Side-chain swaps in a minibinder against a FlgN family protein

The target is a FlgN family protein from Desulfotomaculum nigrificans.

Target sequence: MEQLEHLYTIKKEKIEKILKLTIQQKLAIESQDVEQLHNLLAERQTVMDEVDGLNGEIGRLERSGLSSAMAESIRIFKREIDTLWQQIVVLDEQNKAALNRQFLEVKRKIIGLKNSKTVQQAYFPNRQQNFGYFVDNKK

Starting binder: MKKKRKKQLEEALQEAREALELAKEIKESGDLNDDDNKIIKQLVILVIWVPYSFYQDYQKEKNEDDDEKEER

Folding the sequences together gives this model.
């Protein structure tokens, strides 16, 4: 009864935290701070798992029945949570698109790095010292 | 919708696989400076999270699950 409203209060607070983390992820992507992004994504996943647990507990309590007064209060919580979730989804889609573009850019840098290393290996094929240079095509 | 999400996930996984092969080749060269290692670290983190973000979309929050669909 009041326990159900308490669970919804906690759920709303955790979803607000998810929104905050999603905004911080946007900033980390924009600044190309992939280490911060990793920490934020891991933290957001932890909070999302906690919400999943709450959903299970809430579902059990809702199946046992609601009075008209409780049903109205729960409807209000659901509307507020849905509004937060809509904001999260929009930001998350934007973040995913930005993250994919950053991934492709880093992949391009890796290709350039590989090409640079290939030229170095061809020019200095042995471990450390060459003792002069020489044209490889010769013969 | 689910087909589109699955295709996006499969493409992200393929891009990640190709990127990891490139990174592995560069690491096996053994001649990496600090800037090179920074780029590789960025890649490693991104190959974990980019496909995972598409996987989360595919599983997605189906919290709006079956009950609402049956009602419509």
């Amino acid at each position: 009864m009041e326990q159900l409203e308490h669970l919804y209060t906690i759920k709303k607070e955790k979803i607000e935290k998810i929104l905050k983390l999603t905004i911080q992820q946007k900033l980390a992507i924009e600044s190309q701070d992939v280490e911060q992004l990793h920490n934020l994504l891991a933290e957001r996943q932890t909070v999302m798992d906690e919400v999943d647990g709450l959903n299970g507990e809430i579902g059990r309590l809702e199946r046992s029945g609601l009075s008209s007064a409780m049903a109205e209060s729960i409807r209000i919580f659901k509307r507020e949570i849905d509004t937060l979730w809509q904001q999260i989804v929009v930001l998350d889609e934007q973040n995913k698109a930005a993250l994919n573009r950053q991934f492709l850019e880093v992949k391009r840098k890796i290709i350039g790095l590989k090409n640079s290393k290939t030229v170095q290996q061809a020019y200095f094929p042995n471990r450390q010292q060459n003792f002069g240079y020489f044209v490889d095509n010769k013969k | 919708m689910k087909k589109k999400r699955k295709k996006q996930l499969e493409e992200a996984l393929q891009e990640a696989r190709e990127a990891l092969e490139l990174a592995k080749e560069i690491k096996e060269s053994g001649d990496l400076n600090d800037d090179d290692n920074k780029i590789i670290k960025q890649l490693v983190i991104l190959v974990i999270w980019v496909p995972y973000s598409f996987y989360q979309d595919y599983q997605k929050e189906k919290n709006e699950d079956d009950d609402e669909k049956e009602e419509r």

All structures and binding effects here are predicted by a model, and none is an experimental finding.

Q: Round 1 makes the swap E64M in the binder's second helix, where E64 has no steady target contact. True or false: relative to the starting design, our running best, this is predicted to favor binding.

A: False; it is predicted to disfavor binding and is dropped. The variant cannot be placed reliably on the target, and the contacts do not explain why.

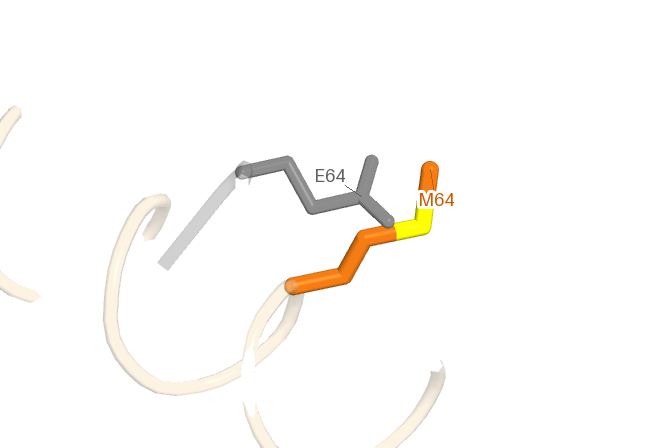
E64M laid onto the earlier pose, with the old side chain gray and the new one orange; target residues, blue in close-ups, are too distant to be drawn. The close-ups each come from a single predicted structure, whose polar contacts are dashed; the description keeps to bonds found in a majority of the models.

Q: Round 2 tries D57Q in the second helix. D57 forms a salt bridge with the target's K96 but lies near its acidic D92 and E93. Any predicted binding penalty?

A: Yes, a penalty, and D57 stays. No dependable pose emerges. In this design, the salt bridge may be worth more than relief from repulsion.

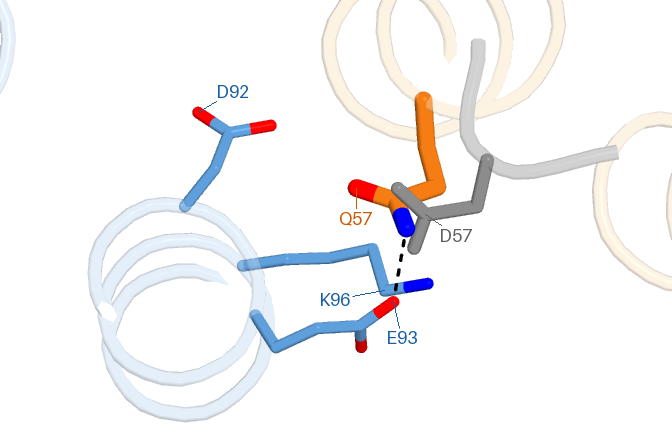
D57Q with the target's D92, E93 and K96.

Q: Round 3 is L32F+Q42L. L32, in the binder's loop, grazes the target's K117, while Q42, in the second helix, rests on target V34 and V106. How does predicted binding shift, if at all?

A: It shifts downward, and neither swap is kept. The binder's position becomes uncertain, so we cannot tell whether the bulkier loop residue or the lost amide is responsible.

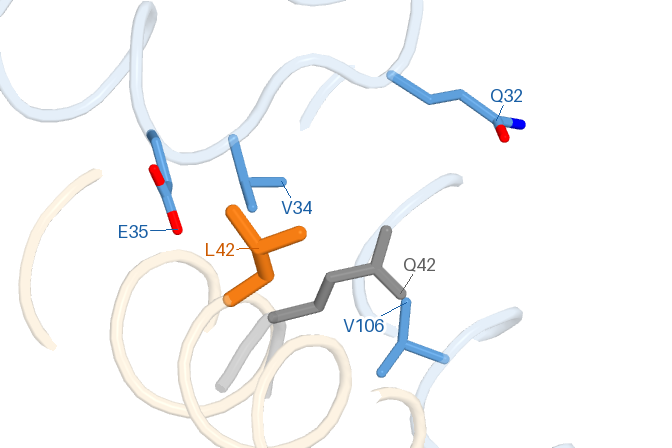
Q42L laid onto the earlier pose, with the target's Q32, V34, E35 and V106.

Q: Round 4 tries I39M. I39, in the second helix, lies against the target's K109 and I110. True or false: this is predicted to favor binding.

A: False; predicted binding is essentially unaffected, and I39 stays. Methionine reaches the same partners, suggesting that either hydrophobic shape serves. Elsewhere, packing is reshuffled and the binder's D31 loses its backbone hydrogen bond to target K117.

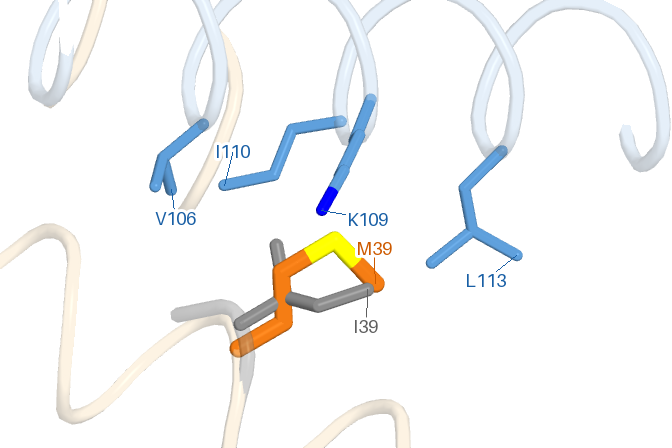
I39M with the target's V106, K109, I110 and L113.

Q: Round 5 tries R5E in the first helix, where R5 sits near the like-charged K96 of the target. Any predicted binding penalty?

A: Yes, and R5 stays. Reversing the charge looks attractive on paper, yet the model finds no convincing pose. That local repulsion does not account for the result.

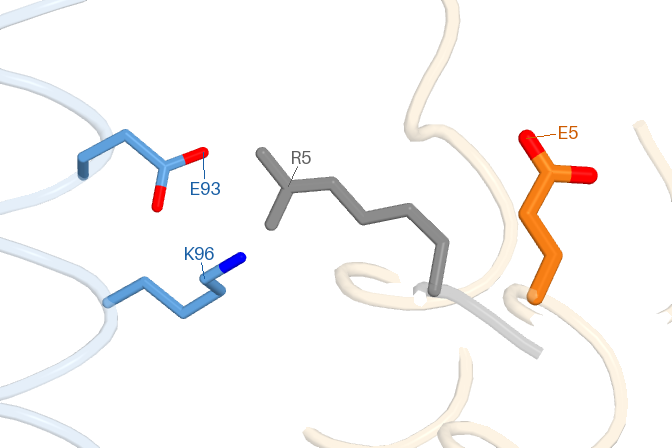
R5E laid onto the earlier pose, with the target's E93 and K96.

Q: Round 6 is E15D+E64M+E68R. E15, in the first helix, touches the target's F103 and pairs with its K107. E64 and E68, in the second, have no steady partners. Can you tell me how predicted binding shifts?

A: It shifts upward, and this becomes the running best. The pose moves: D15 only brushes F103, but M64 meets the target's W85 and R68 forms a salt bridge with its D82. These new footholds plausibly anchor the far end of the second helix. No single swap gets the credit, especially as E64M alone was unfavorable.

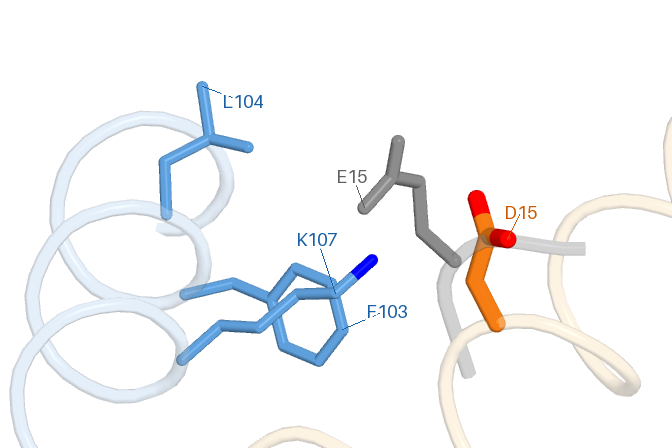
E15D with the target's F103, L104 and K107.

Q: Round 7 is D31H+Q42E. The loop's D31 now lacks a steady partner, and Q42 rests on the target's V106. True or false: relative to the running best, this is predicted to favor binding.

A: False; it is predicted to disfavor binding, and both are dropped. No reliable pose is found. A charge beside hydrophobic V106 could be costly, but the loop swap may matter too.

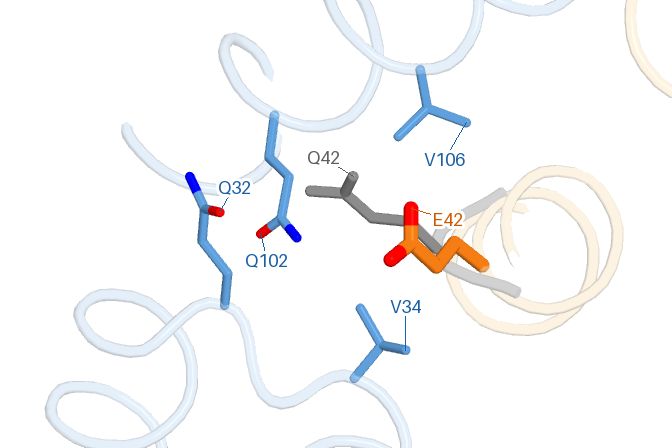
Q42E with the target's Q32, V34, Q102 and V106.

Q: Round 8 tries N63M. N63, in the second helix, hydrogen-bonds to the target's N55 and touches its W85. Any predicted binding penalty?

A: None, and no bonus either, so N63 stays. Methionine spreads across the target's M48, V51, D52 and W85. The extra packing may simply offset the lost hydrogen bonds, both to N55 and from the binder's Q59 to target D52.

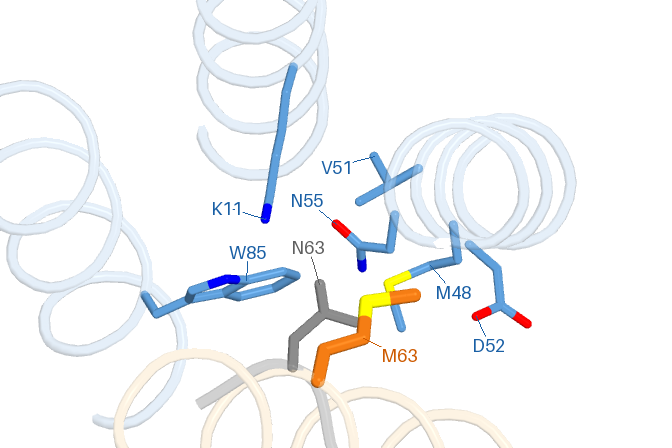
N63M with the target's M48, V51, D52, N55 and W85.

Q: Round 9 is E25Q+L46I. E25, in the first helix, forms a salt bridge with the target's K114. L46, in the second, nestles against target L99, Q102 and F103. How does predicted binding shift?

A: It shifts sharply downward, and both are dropped. The model cannot settle on a pose. Glutamine gives up the charge pairing, while isoleucine branches closer to the backbone and may fit leucine's site poorly. Either could be responsible.

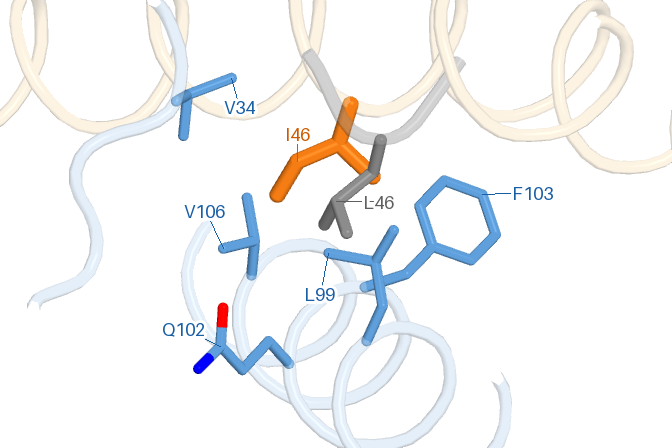
L46I with the target's V34, L99, Q102, F103 and V106.

Q: Round 10 is W49V+Q56D+E70Y, all in the second helix. W49 covers the target's L41 and L99. Q56 hydrogen-bonds to target R44 and Q45 and touches M48. E70 pairs with target K78 but lies near acidic E62. True or false: this is predicted to favor binding.

A: False; predicted binding suffers, and none is kept. The placement is unreliable. Valine probably leaves hydrophobic surface uncovered, though aspartate's shorter reach and the lost salt bridge could also contribute.

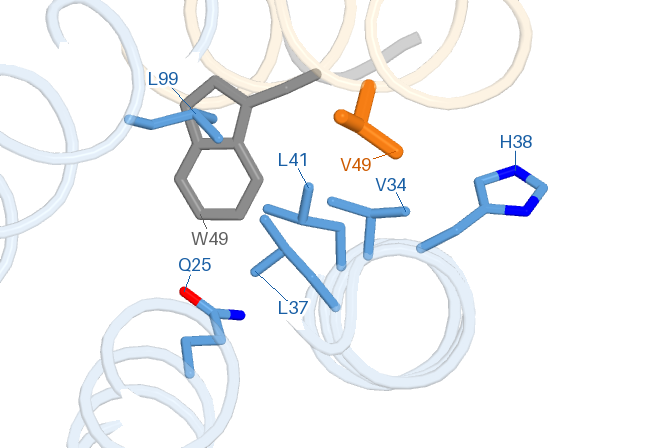
W49V with the target's L37, H38, L41 and L99.

Q: Round 11 tries K60V. K60, in the second helix, leans on the target's W85 and pairs with its D92, but sits near its positive R44. Any predicted binding penalty?

A: None; it is a predicted bonus, and V60 joins the running best. Valine keeps the W85 contact. The binder's V50 gains packing on target L99 and F103, and its Y52 regains a hydrogen bond to target Q45, though Y55 and Q56 lose some contacts. Escaping the repulsion while staying against the aromatic ring apparently outweighs the salt bridge.

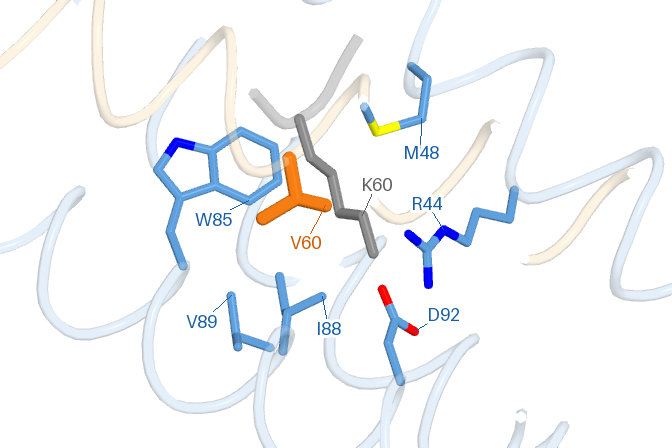
K60V with the target's R44, W85, V89 and D92.

Q: Round 12 is I26R+M64A+E71H. I26, in the first helix, sits against the target's I110, L113 and K114. In the second, M64 touches target W85 and Q86, and E71 touches K78. Can you tell me how predicted binding shifts?

A: It shifts far downward, and all are dropped. The pose moves, R26 finds no steady partner, A64 keeps only W85, and H71 lies against target K78 and R79. Losing hydrophobic packing at both ends of the interface is a likely cause, but the swaps cannot be separated.

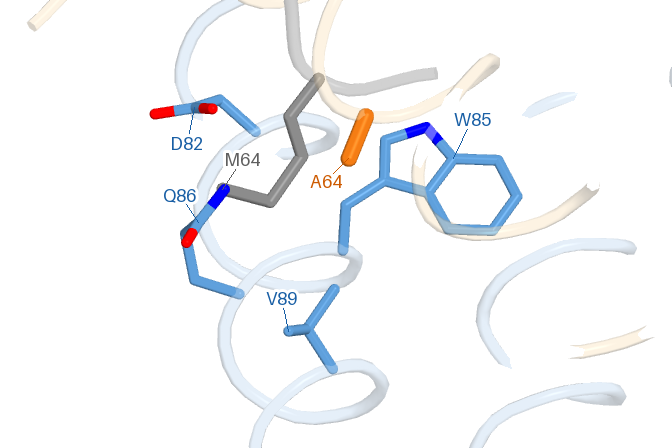
M64A with the target's D82, W85, Q86 and V89.

Q: Round 13 tries I40D. I40, in the second helix, makes only glancing contact with the target's I110. True or false: this is predicted to favor binding.

A: False; it is predicted to disfavor binding, and I40 stays. Aspartate has no steady partner, and the binder's D31, D36 and I39 lose contacts with target K117, L113 and K109, respectively. Isoleucine may support this corner of the binder's fold in a way a charged residue cannot.

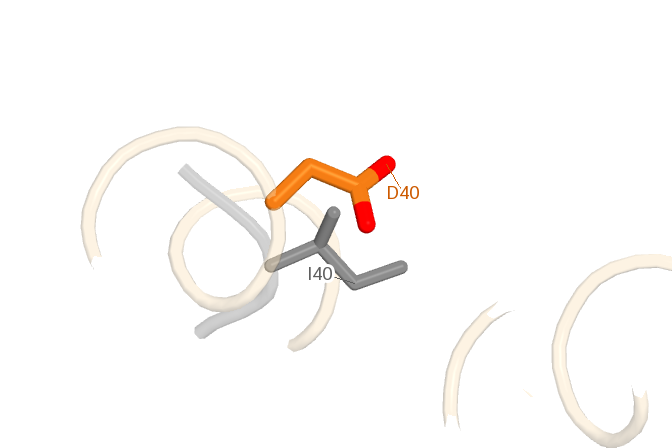
I40D, with the old binder laid onto the new pose and no target residue near enough to draw.

Q: Round 14 is L22W+I45T. L22, in the first helix, contacts the target's I110, I111 and K114, and I45, in the second, contacts target V34. Any predicted binding penalty?

A: None, and no bonus either, so the running best stands. W22 lies on target K107, I110 and I111, and T45 still reaches V34. Both positions seem tolerant, unless opposing effects cancel.

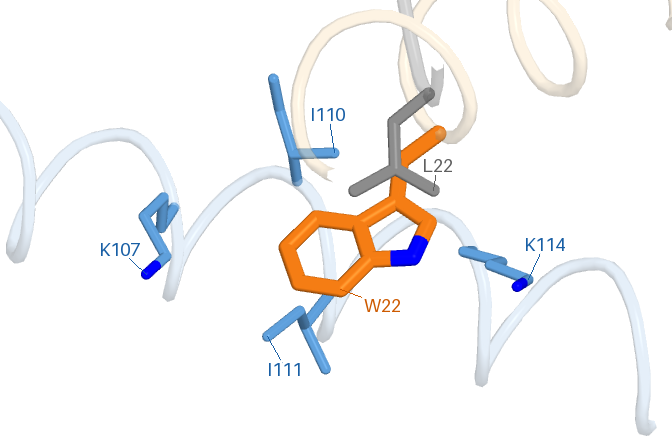
L22W with the target's K107, I110, I111 and K114.

Q: Round 15 is A16Q+D57Q. A16, in the first helix, skims the target's F103. D57 still pairs with target K96 beside acidic D92 and E93. How does predicted binding shift?

A: It shifts upward, and both enter the running best. Q16 rests on F103, Q57 hydrogen-bonds to E93 and K96, and the binder's Q8 also bonds to K96. A neutral amide can engage both charges without repulsion, which may help here. Yet D57Q alone hurt the starting design, so any benefit seems to depend on A16Q or the swaps kept earlier.

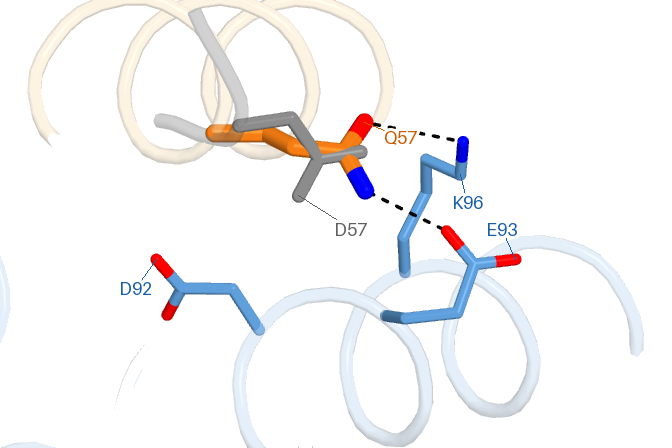
D57Q with the target's D92, E93 and K96.

Q: Round 16 tries L22A. In the running best, L22 of the first helix only grazes the target's I110, I111 and K114. True or false: this is predicted to favor binding.

A: True, and A22 is carried forward. Alanine lightly touches I110 and K114, and no new contact explains the gain. With tryptophan also tolerated in round 14, this position probably contributes little through packing.

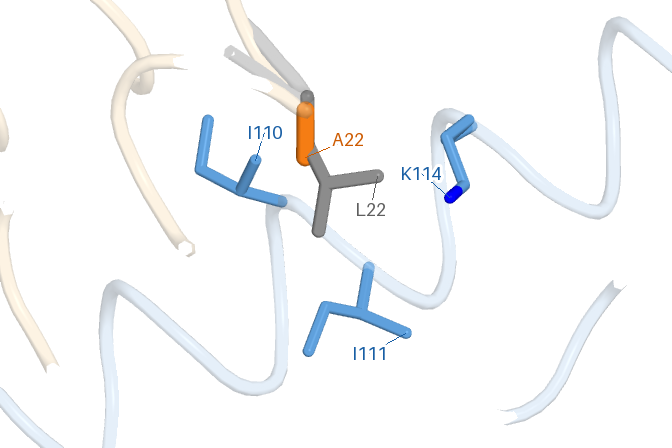
L22A with the target's I110, I111 and K114.

Q: Round 17 tries S53E. S53, midway along the second helix, lies against the target's K96. Any predicted binding penalty?

A: Yes, a large one, and S53 stays. Glutamate touches target K96 and L99 but forms no salt bridge and approaches acidic D92, while the binder's V50 loses its hold on L99. Repulsion and crowding probably combine.

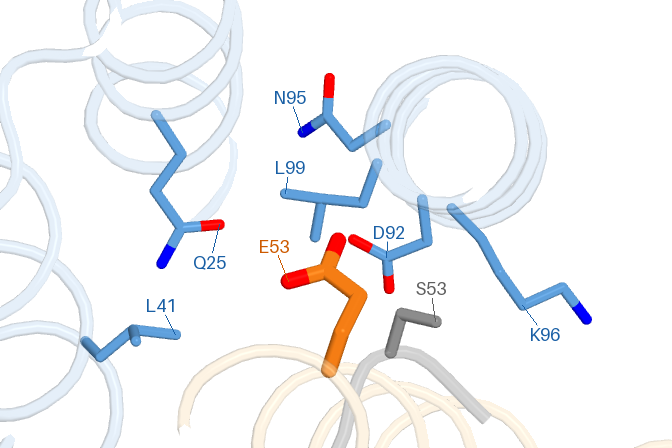
S53E with the target's L41, D92, K96 and L99.

The overall best comes from round 16 and carries E15D+A16Q+L22A+D57Q+K60V+E64M+E68R. It is predicted to bind far better than the starting design, with a confidently modelled interface.

Final binder: MKKKRKKQLEEALQDQREALEAAKEIKESGDLNDDDNKIIKQLVILVIWVPYSFYQQYQVEKNMDDDRKEER

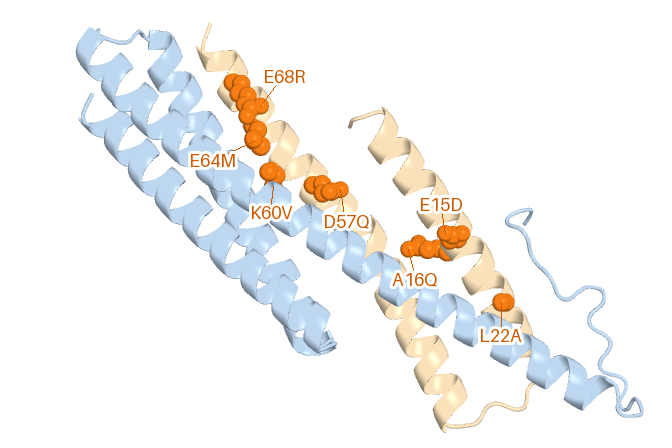
The final complex, with the target pale blue, the binder pale orange and side chains that differ from the start as orange spheres.

The predictions favor a hydrophobic center, with the binder's L43, L46, W49 and V50 covering the target's L41, L99, F103 and V106. At one end, binder I26 and I39 cover the surface around target I110, supported, it seems, by I40. At the other, nonpolar V60 and M64 meet target W85. Around the edges, the best design pairs its acidic D15 and E18 with target K107, E25 with K114, D36 with K117 and D67 with K11, and its basic R68 with target D82. Several of these roles rest only on modelled contacts or combined swaps.

Near the target's mixed charges at R44, D92, E93 and K96, the predictions favor neutral binder residues: small S53, compact V60 and, in the company of the other kept swaps, Q57. Alanine suffices at binder position 22. The predictions most directly discourage acids at binder positions 5, 40 and 53. Less certainly, they warn against shrinking W49 or M64, reshaping L46, neutralizing E25, charging I26 or replacing Q42. A swap that loses alone may still belong in a better combination.